Side-chain changes in a minibinder against an exonuclease domain-containing protein

The target was an exonuclease domain-containing protein from Sphingomonadales.

Target sequence: MKDILTQTDRRVAILDIEASALGAGSYPIEVGVALVQGGPKPIETGARIIRPTPSWRKSGTWSPASEAVHGLSVETLNQHGHDPGEVYSWLNALLGQHVIVATDAPRYDQDWLDRLIDAAGQEQQFTIYHFEVLTHGFSADQHSHLAYLLRRSPIPHRAAPDALRLATKLMEAQLGYPPRTAPMEPTTSD

Starting binder sequence: MKEKYTRKEQLEIAKELKGKATGGSKEHLEDVYQNIKNYSDKKFKGYEGWANDVVKLYWSLYN

In silico complex, binder last:
Amino acid sequence: MKDILTQTDRRVAILDIEASALGAGSYPIEVGVALVQGGPKPIETGARIIRPTPSWRKSGTWSPASEAVHGLSVETLNQHGHDPGEVYSWLNALLGQHVIVATDAPRYDQDWLDRLIDAAGQEQQFTIYHFEVLTHGFSADQHSHLAYLLRRSPIPHRAAPDALRLATKLMEAQLGYPPRTAPMEPTTSD
Amino acid sequence: MKEKYTRKEQLEIAKELKGKATGGSKEHLEDVYQNIKNYSDKKFKGYEGWANDVVKLYWSLYN
Repeated sequence: MKDILTQTDRRVAILDIEASALGAGSYPIEVGVALVQGGPKPIETGARIIRPTPSWRKSGTWSPASEAVHGLSVETLNQHGHDPGEVYSWLNALLGQHVIVATDAPRYDQDWLDRLIDAAGQEQQFTIYHFEVLTHGFSADQHSHLAYLLRRSPIPHRAAPDALRLATKLMEAQLGYPPRTAPMEPTTSD
Repeated sequence: MKEKYTRKEQLEIAKELKGKATGGSKEHLEDVYQNIKNYSDKKFKGYEGWANDVVKLYWSLYN
């Protein structure tokens, strides 16, 4: 069995989405990506908080329990969030060609992407998978190591750090040592 | 392996794969299987490209 992390001609990204609530009526509020680069390059991360549409605010669900977890207020999203169309164009530019996109919650993430796609008026150009497609070829020792690393690593509950957490632990379990990391274009105009 | 599978083929492949998979992959394949099975033709038209991608990737891992 080929190891997708090292033997595919496609790159790998971990996607994480934070939402206004869980379940019906929820809408996406933050997306984060950790892009696994080939060779000596570090894993790069980026994120966008999302300005809710008027429709999402009117008809959607905002959960105080979810807010307690992610720490983003509706006010912050309205003031500082990116337009859904801009967020979705950013995702397609990163993920739309030759990237295997993985997540720990593909059902929920796809529902939230559908809400974003509807708001952006664009088409999804990437497919998401459960991150276990990346570990399918792992040895028993690598699976055990990954479980250990994840168990000891706290979940930050923000999209880019959550995506980076998973990406770095996957790569550490595969490589036997921690990978290098960096923010995507961290200081330019964004 | 075929480049594109019909809806019927995707359904049968997803059914076989969810029987082989474990953990989160099994949960994802179960969801994909139910979507392929139950979506209206209109909703499936927008879904079929990813359903095809999903069944192709998982098939290559288990076969």

All structures and effects on binding described here were predicted by computer rather than measured.

1. Changing W to K at position 50, in the binder's third helix, was predicted to destabilize the complex greatly. W50 had rested against target Q110 and Q124, whereas the lysine variant could not be placed reliably on the target. A positive charge may be unwelcome here, but there were no dependable new contacts to show why. The starting design remained the running best.

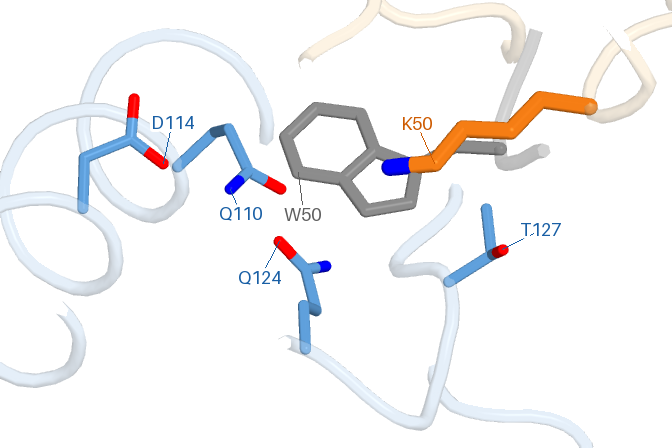
W to K at position 50, with the old side chain in gray, the new one in orange, and target Q110, D114, Q124 and T127 in blue. Here and below, any dashes link polar atoms that lie close in one sampled model; the text goes by what most predictions agree on, which may be fewer bonds.

2. With D to T at position 53, also in the third helix, the modelled interaction got weaker, and the change was dropped. D53 had lain against target T127 and hydrogen-bonded to it, while threonine only grazed target Y129. Binder H28 and D31 also lost their packing against target P106 and R107, suggesting that the aspartate helped seat the wider interface.

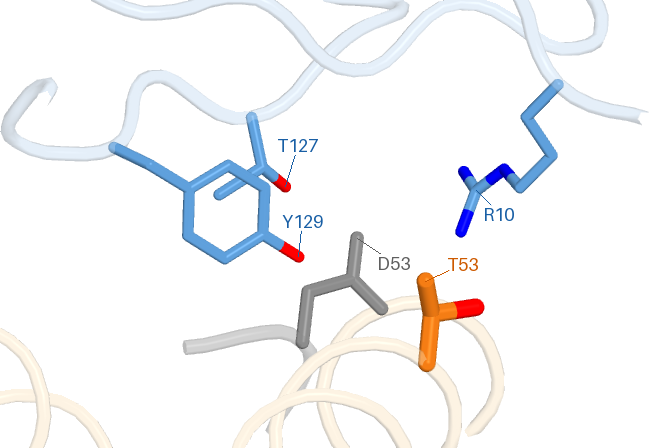
D to T at position 53, with target R10, T127 and Y129.

3. The change of S to N at position 25, in the second helix, strengthened the modelled interaction and was carried forward. Serine had bonded to target E132 through its own backbone. Asparagine fitted against target E132 and V133 and hydrogen-bonded to their backbone, so its longer reach and amide group probably accounted for the gain. Binder Y58 also acquired a bond to the backbone of target H130.

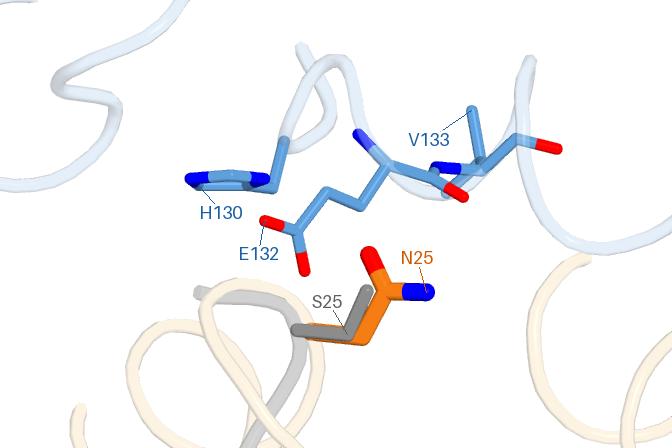
S to N at position 25, with target H130, E132 and V133.

4. Changing W to Q at position 50 was predicted to stabilize the complex, giving a new running best. Tryptophan had touched target Q124 and hydrogen-bonded to its backbone. Glutamine kept the contact but bonded to the Q124 side chain. A flexible amide, able to donate and accept hydrogen bonds, may pair more easily with this target loop than a bulky indole.

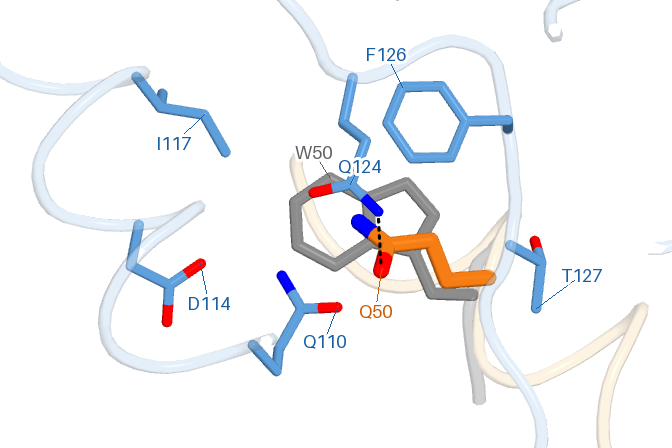
W to Q at position 50, with target Q110, D114, I117, Q124, F126 and T127.

5. The modelled interaction was about the same after N to E at position 25, so asparagine stayed. Glutamate kept a bond to the backbone of target V133 and added one to target H136, but brought its negative charge close to target E132. Repulsion may have cancelled the benefit of the added contact.

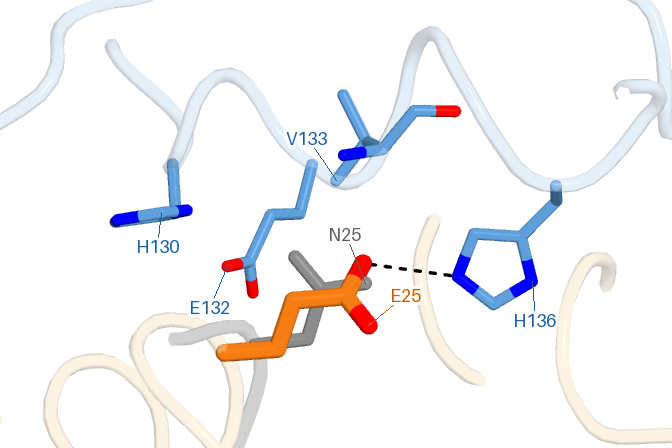
N to E at position 25, with target H130, E132, V133 and H136.

6. Changing H to F at position 28, in the second helix, made the modelled interaction much weaker and was not kept. Like histidine, phenylalanine lay against target P106 and Y129, and it also reached H130. However, binder D53 and Y58 lost hydrogen bonds to target Y129 and H130, respectively. The larger, nonpolar ring may have disturbed the fit along this target strand.

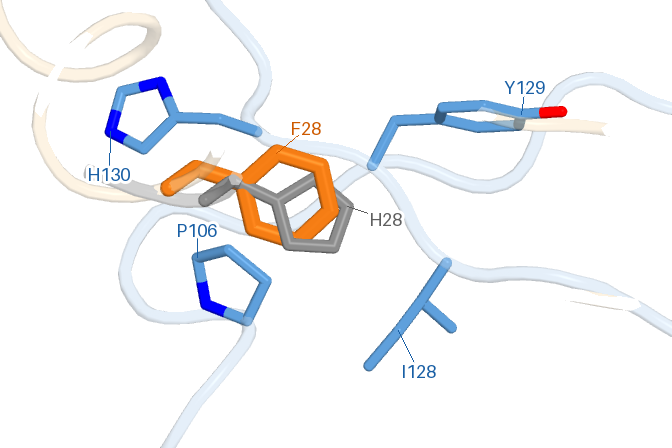
H to F at position 28, with target P106, I128, Y129 and H130.

7. Together, N to R at position 35 and V to I at position 54 were predicted to stabilize the complex, and both entered the running best. N35, in the second helix, had made no lasting target contact. Arginine formed salt bridges with target D111 and D114, lay along Q110 and bonded to the backbone of R107. In the third helix, valine had only brushed the target strand, whereas the larger isoleucine settled against its T127 and Y129. Charge pairing and fuller packing were both plausible causes, but neither change was tested alone.

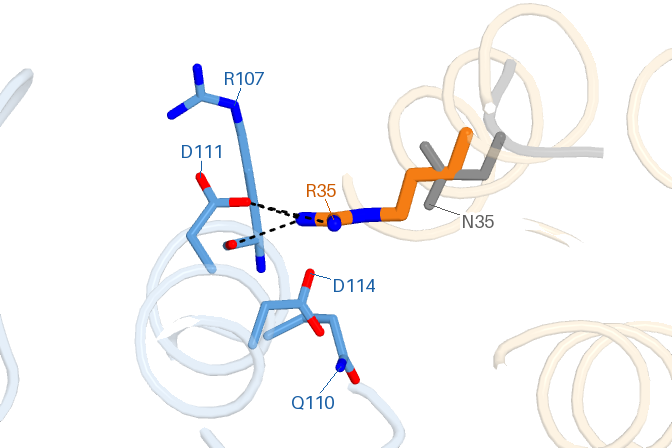
N to R at position 35, with target R107, Q110, D111 and D114.

8. A large predicted destabilization followed L to E at position 57, in the third helix, and leucine was retained. L57 had covered target Y129 and V133, but glutamate kept only the Y129 contact. The binder shifted, and its N25 lost the bonds to the backbone of target E132 and V133. The likely cause was the cost of pressing a charge against a hydrophobic patch.

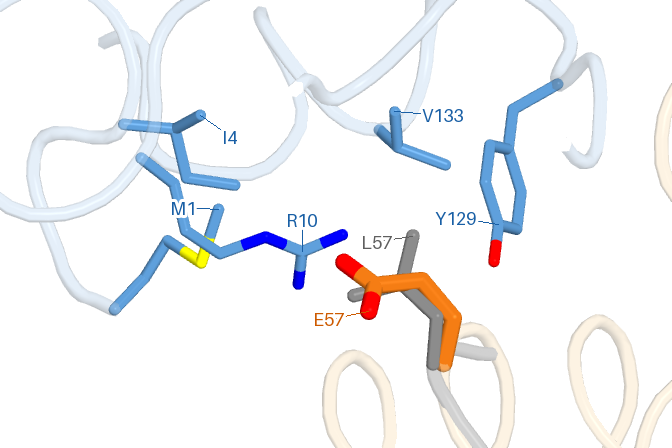
L to E at position 57, with target M1, I4, R10, Y129 and V133.

9. Combining G to T at position 24 with Y to V at position 62 greatly weakened the modelled interaction, so neither was kept. In the second helix, G24 had bonded through its backbone to target E132. Threonine hydrogen-bonded to target H130 and E132, but neighbouring binder N25 lost its bonds to the target backbone. In the third helix, valine gave up the tyrosine's contact with target H136. This trial alone could not separate the two effects.

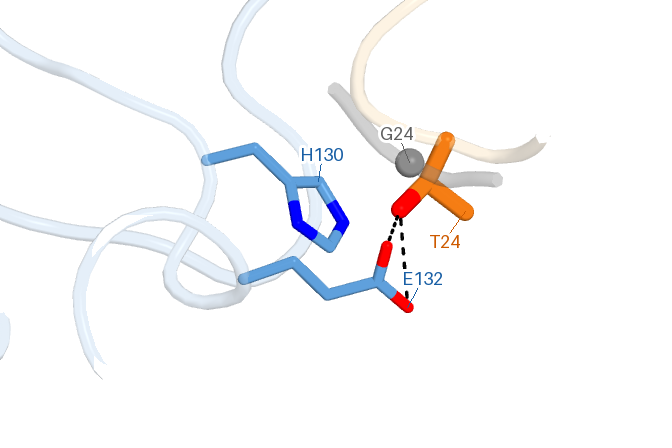
G to T at position 24, with target H130 and E132.

10. Changing S to D at position 60, in the third helix, left predicted stability essentially unaltered, and the running best stood. Both side chains only skimmed target M1, so the position probably lay too near the edge of the interface for the charge to matter.

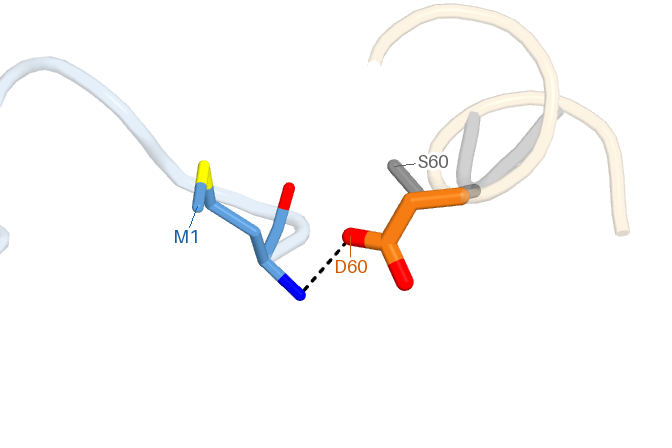
S to D at position 60, with target M1.

11. The change of Y to F at position 58, in the third helix, made little difference to the modelled interaction and was not adopted. Removing the hydroxyl cost the bond to the backbone of target H130, but the ring still met target V133, and binder H28 gained packing against H130. The hydroxyl therefore seemed dispensable.

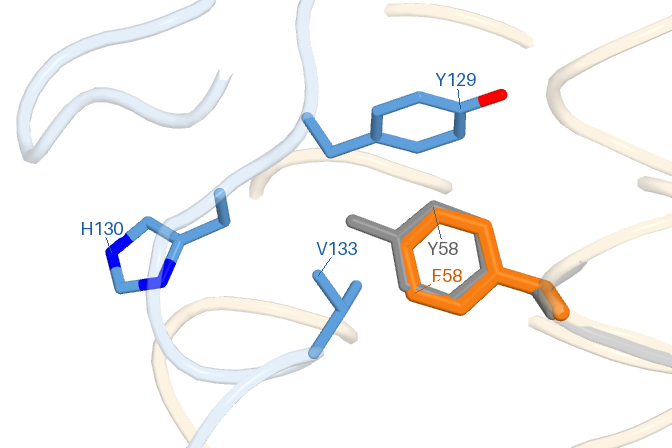
Y to F at position 58, with target Y129, H130 and V133.

12. Predicted stability held about level with Q to L at position 50 and L to M at position 61, and neither was carried forward. L50 lacked glutamine's hydrogen bond but touched target T127 as well as Q124. Near the end of the third helix, M61 reproduced leucine's contacts with target V133 and H136. Added packing may have offset the lost bonding, which included that of binder Y58 to target H130.

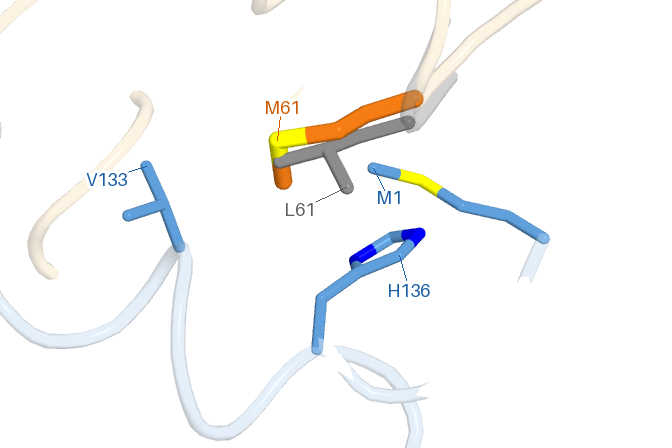
L to M at position 61, with target M1, V133 and H136.

13. Changing H to I at position 28 was predicted to destabilize the complex severely, and histidine stayed. Isoleucine still touched target P106 and Y129 but could not make the hydrogen bond that histidine made to the backbone of target H130 in the running best. Binder D31 and R35 also lost contacts with target R107. Taken with trial 6, this suggested that nonpolar bulk could not replace a compact, polar ring.

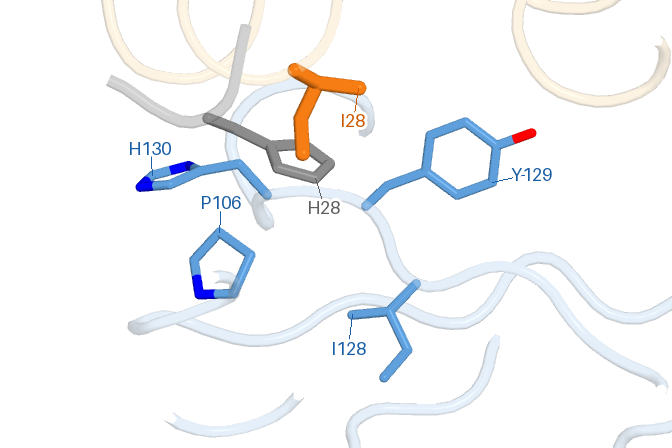
H to I at position 28, with target P106, I128, Y129 and H130.

14. After Q to F at position 50, the modelled interaction was about as strong as before, so glutamine remained. Phenylalanine traded the hydrogen bond to target Q124 for broader contact across Q124, F126 and T127. The site appeared to accept either polar pairing or nonpolar packing.

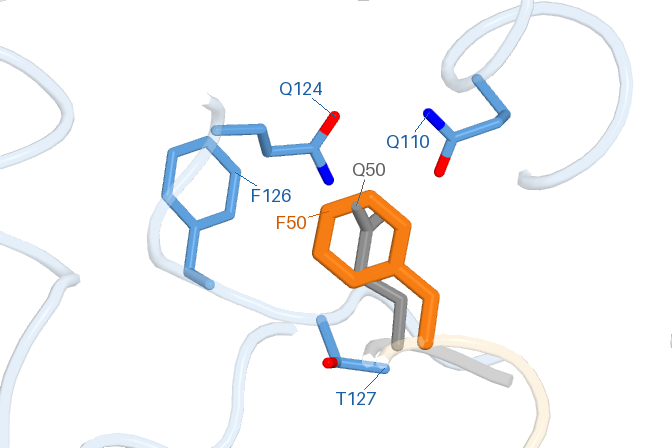
Q to F at position 50, with target Q110, Q124, F126 and T127.

15. Made alone, G to T at position 24 left the modelled interaction much weaker and was rejected. Threonine again replaced glycine's backbone bond with contacts to target H130 and E132, while binder N25 and Y58 lost their bonds to the target backbone. A branched side chain probably crowded a spot where glycine allowed close approach. This change was enough to explain trial 9, leaving the effect of valine at position 62 unresolved.

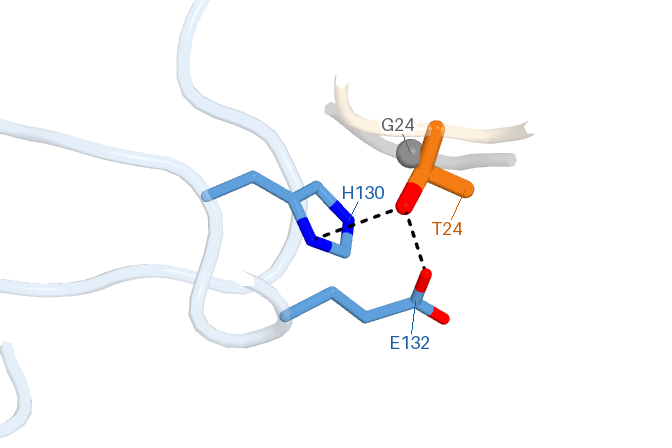
G to T at position 24, with target H130 and E132.

The best design overall came from trial 7. It carried S to N at position 25, N to R at position 35, W to Q at position 50 and V to I at position 54. Its interface was predicted with confidence, and its modelled interaction was much stronger than that of the starting design.

Final binder sequence: MKEKYTRKEQLEIAKELKGKATGGNKEHLEDVYQRIKNYSDKKFKGYEGQANDIVKLYWSLYN

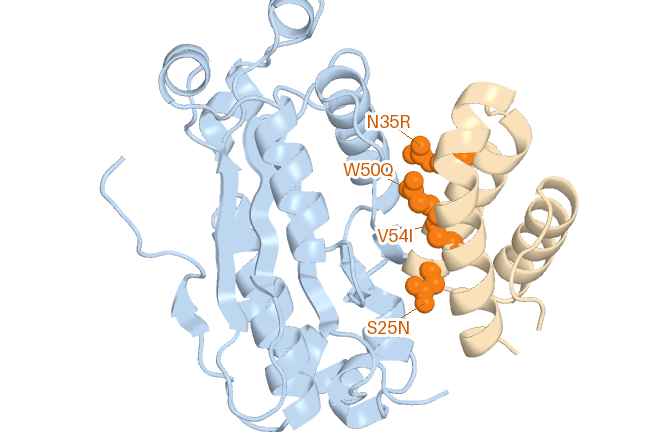
The whole final complex, with the target in pale blue, the binder in pale orange and the side chains that differ from the start as orange spheres.

In the binder's second helix, the predictions favored glycine at position 24 and asparagine at 25, close against target E132 and V133, although glutamate at 25 did about as well. They favored histidine at 28, beside target P106, Y129 and H130. Arginine at 35, facing the target's acidic D111 and D114, was favored jointly with isoleucine at 54 in the third helix. Binder K43, which was never varied, also paired with target D114.

Elsewhere in the third helix, the predictions favored aspartate at 53 for bonding to target T127, and leucine at 57 over target Y129 and V133. There was more freedom at 58, where tyrosine or phenylalanine served, and at 50, where glutamine or phenylalanine did, as did leucine when paired with methionine at 61. Binder L61 and Y62 completed the interface at target H136. The choices to avoid, by these predictions, were threonine at 24 or 53, nonpolar replacements at 28, lysine at 50 and a negative charge at 57.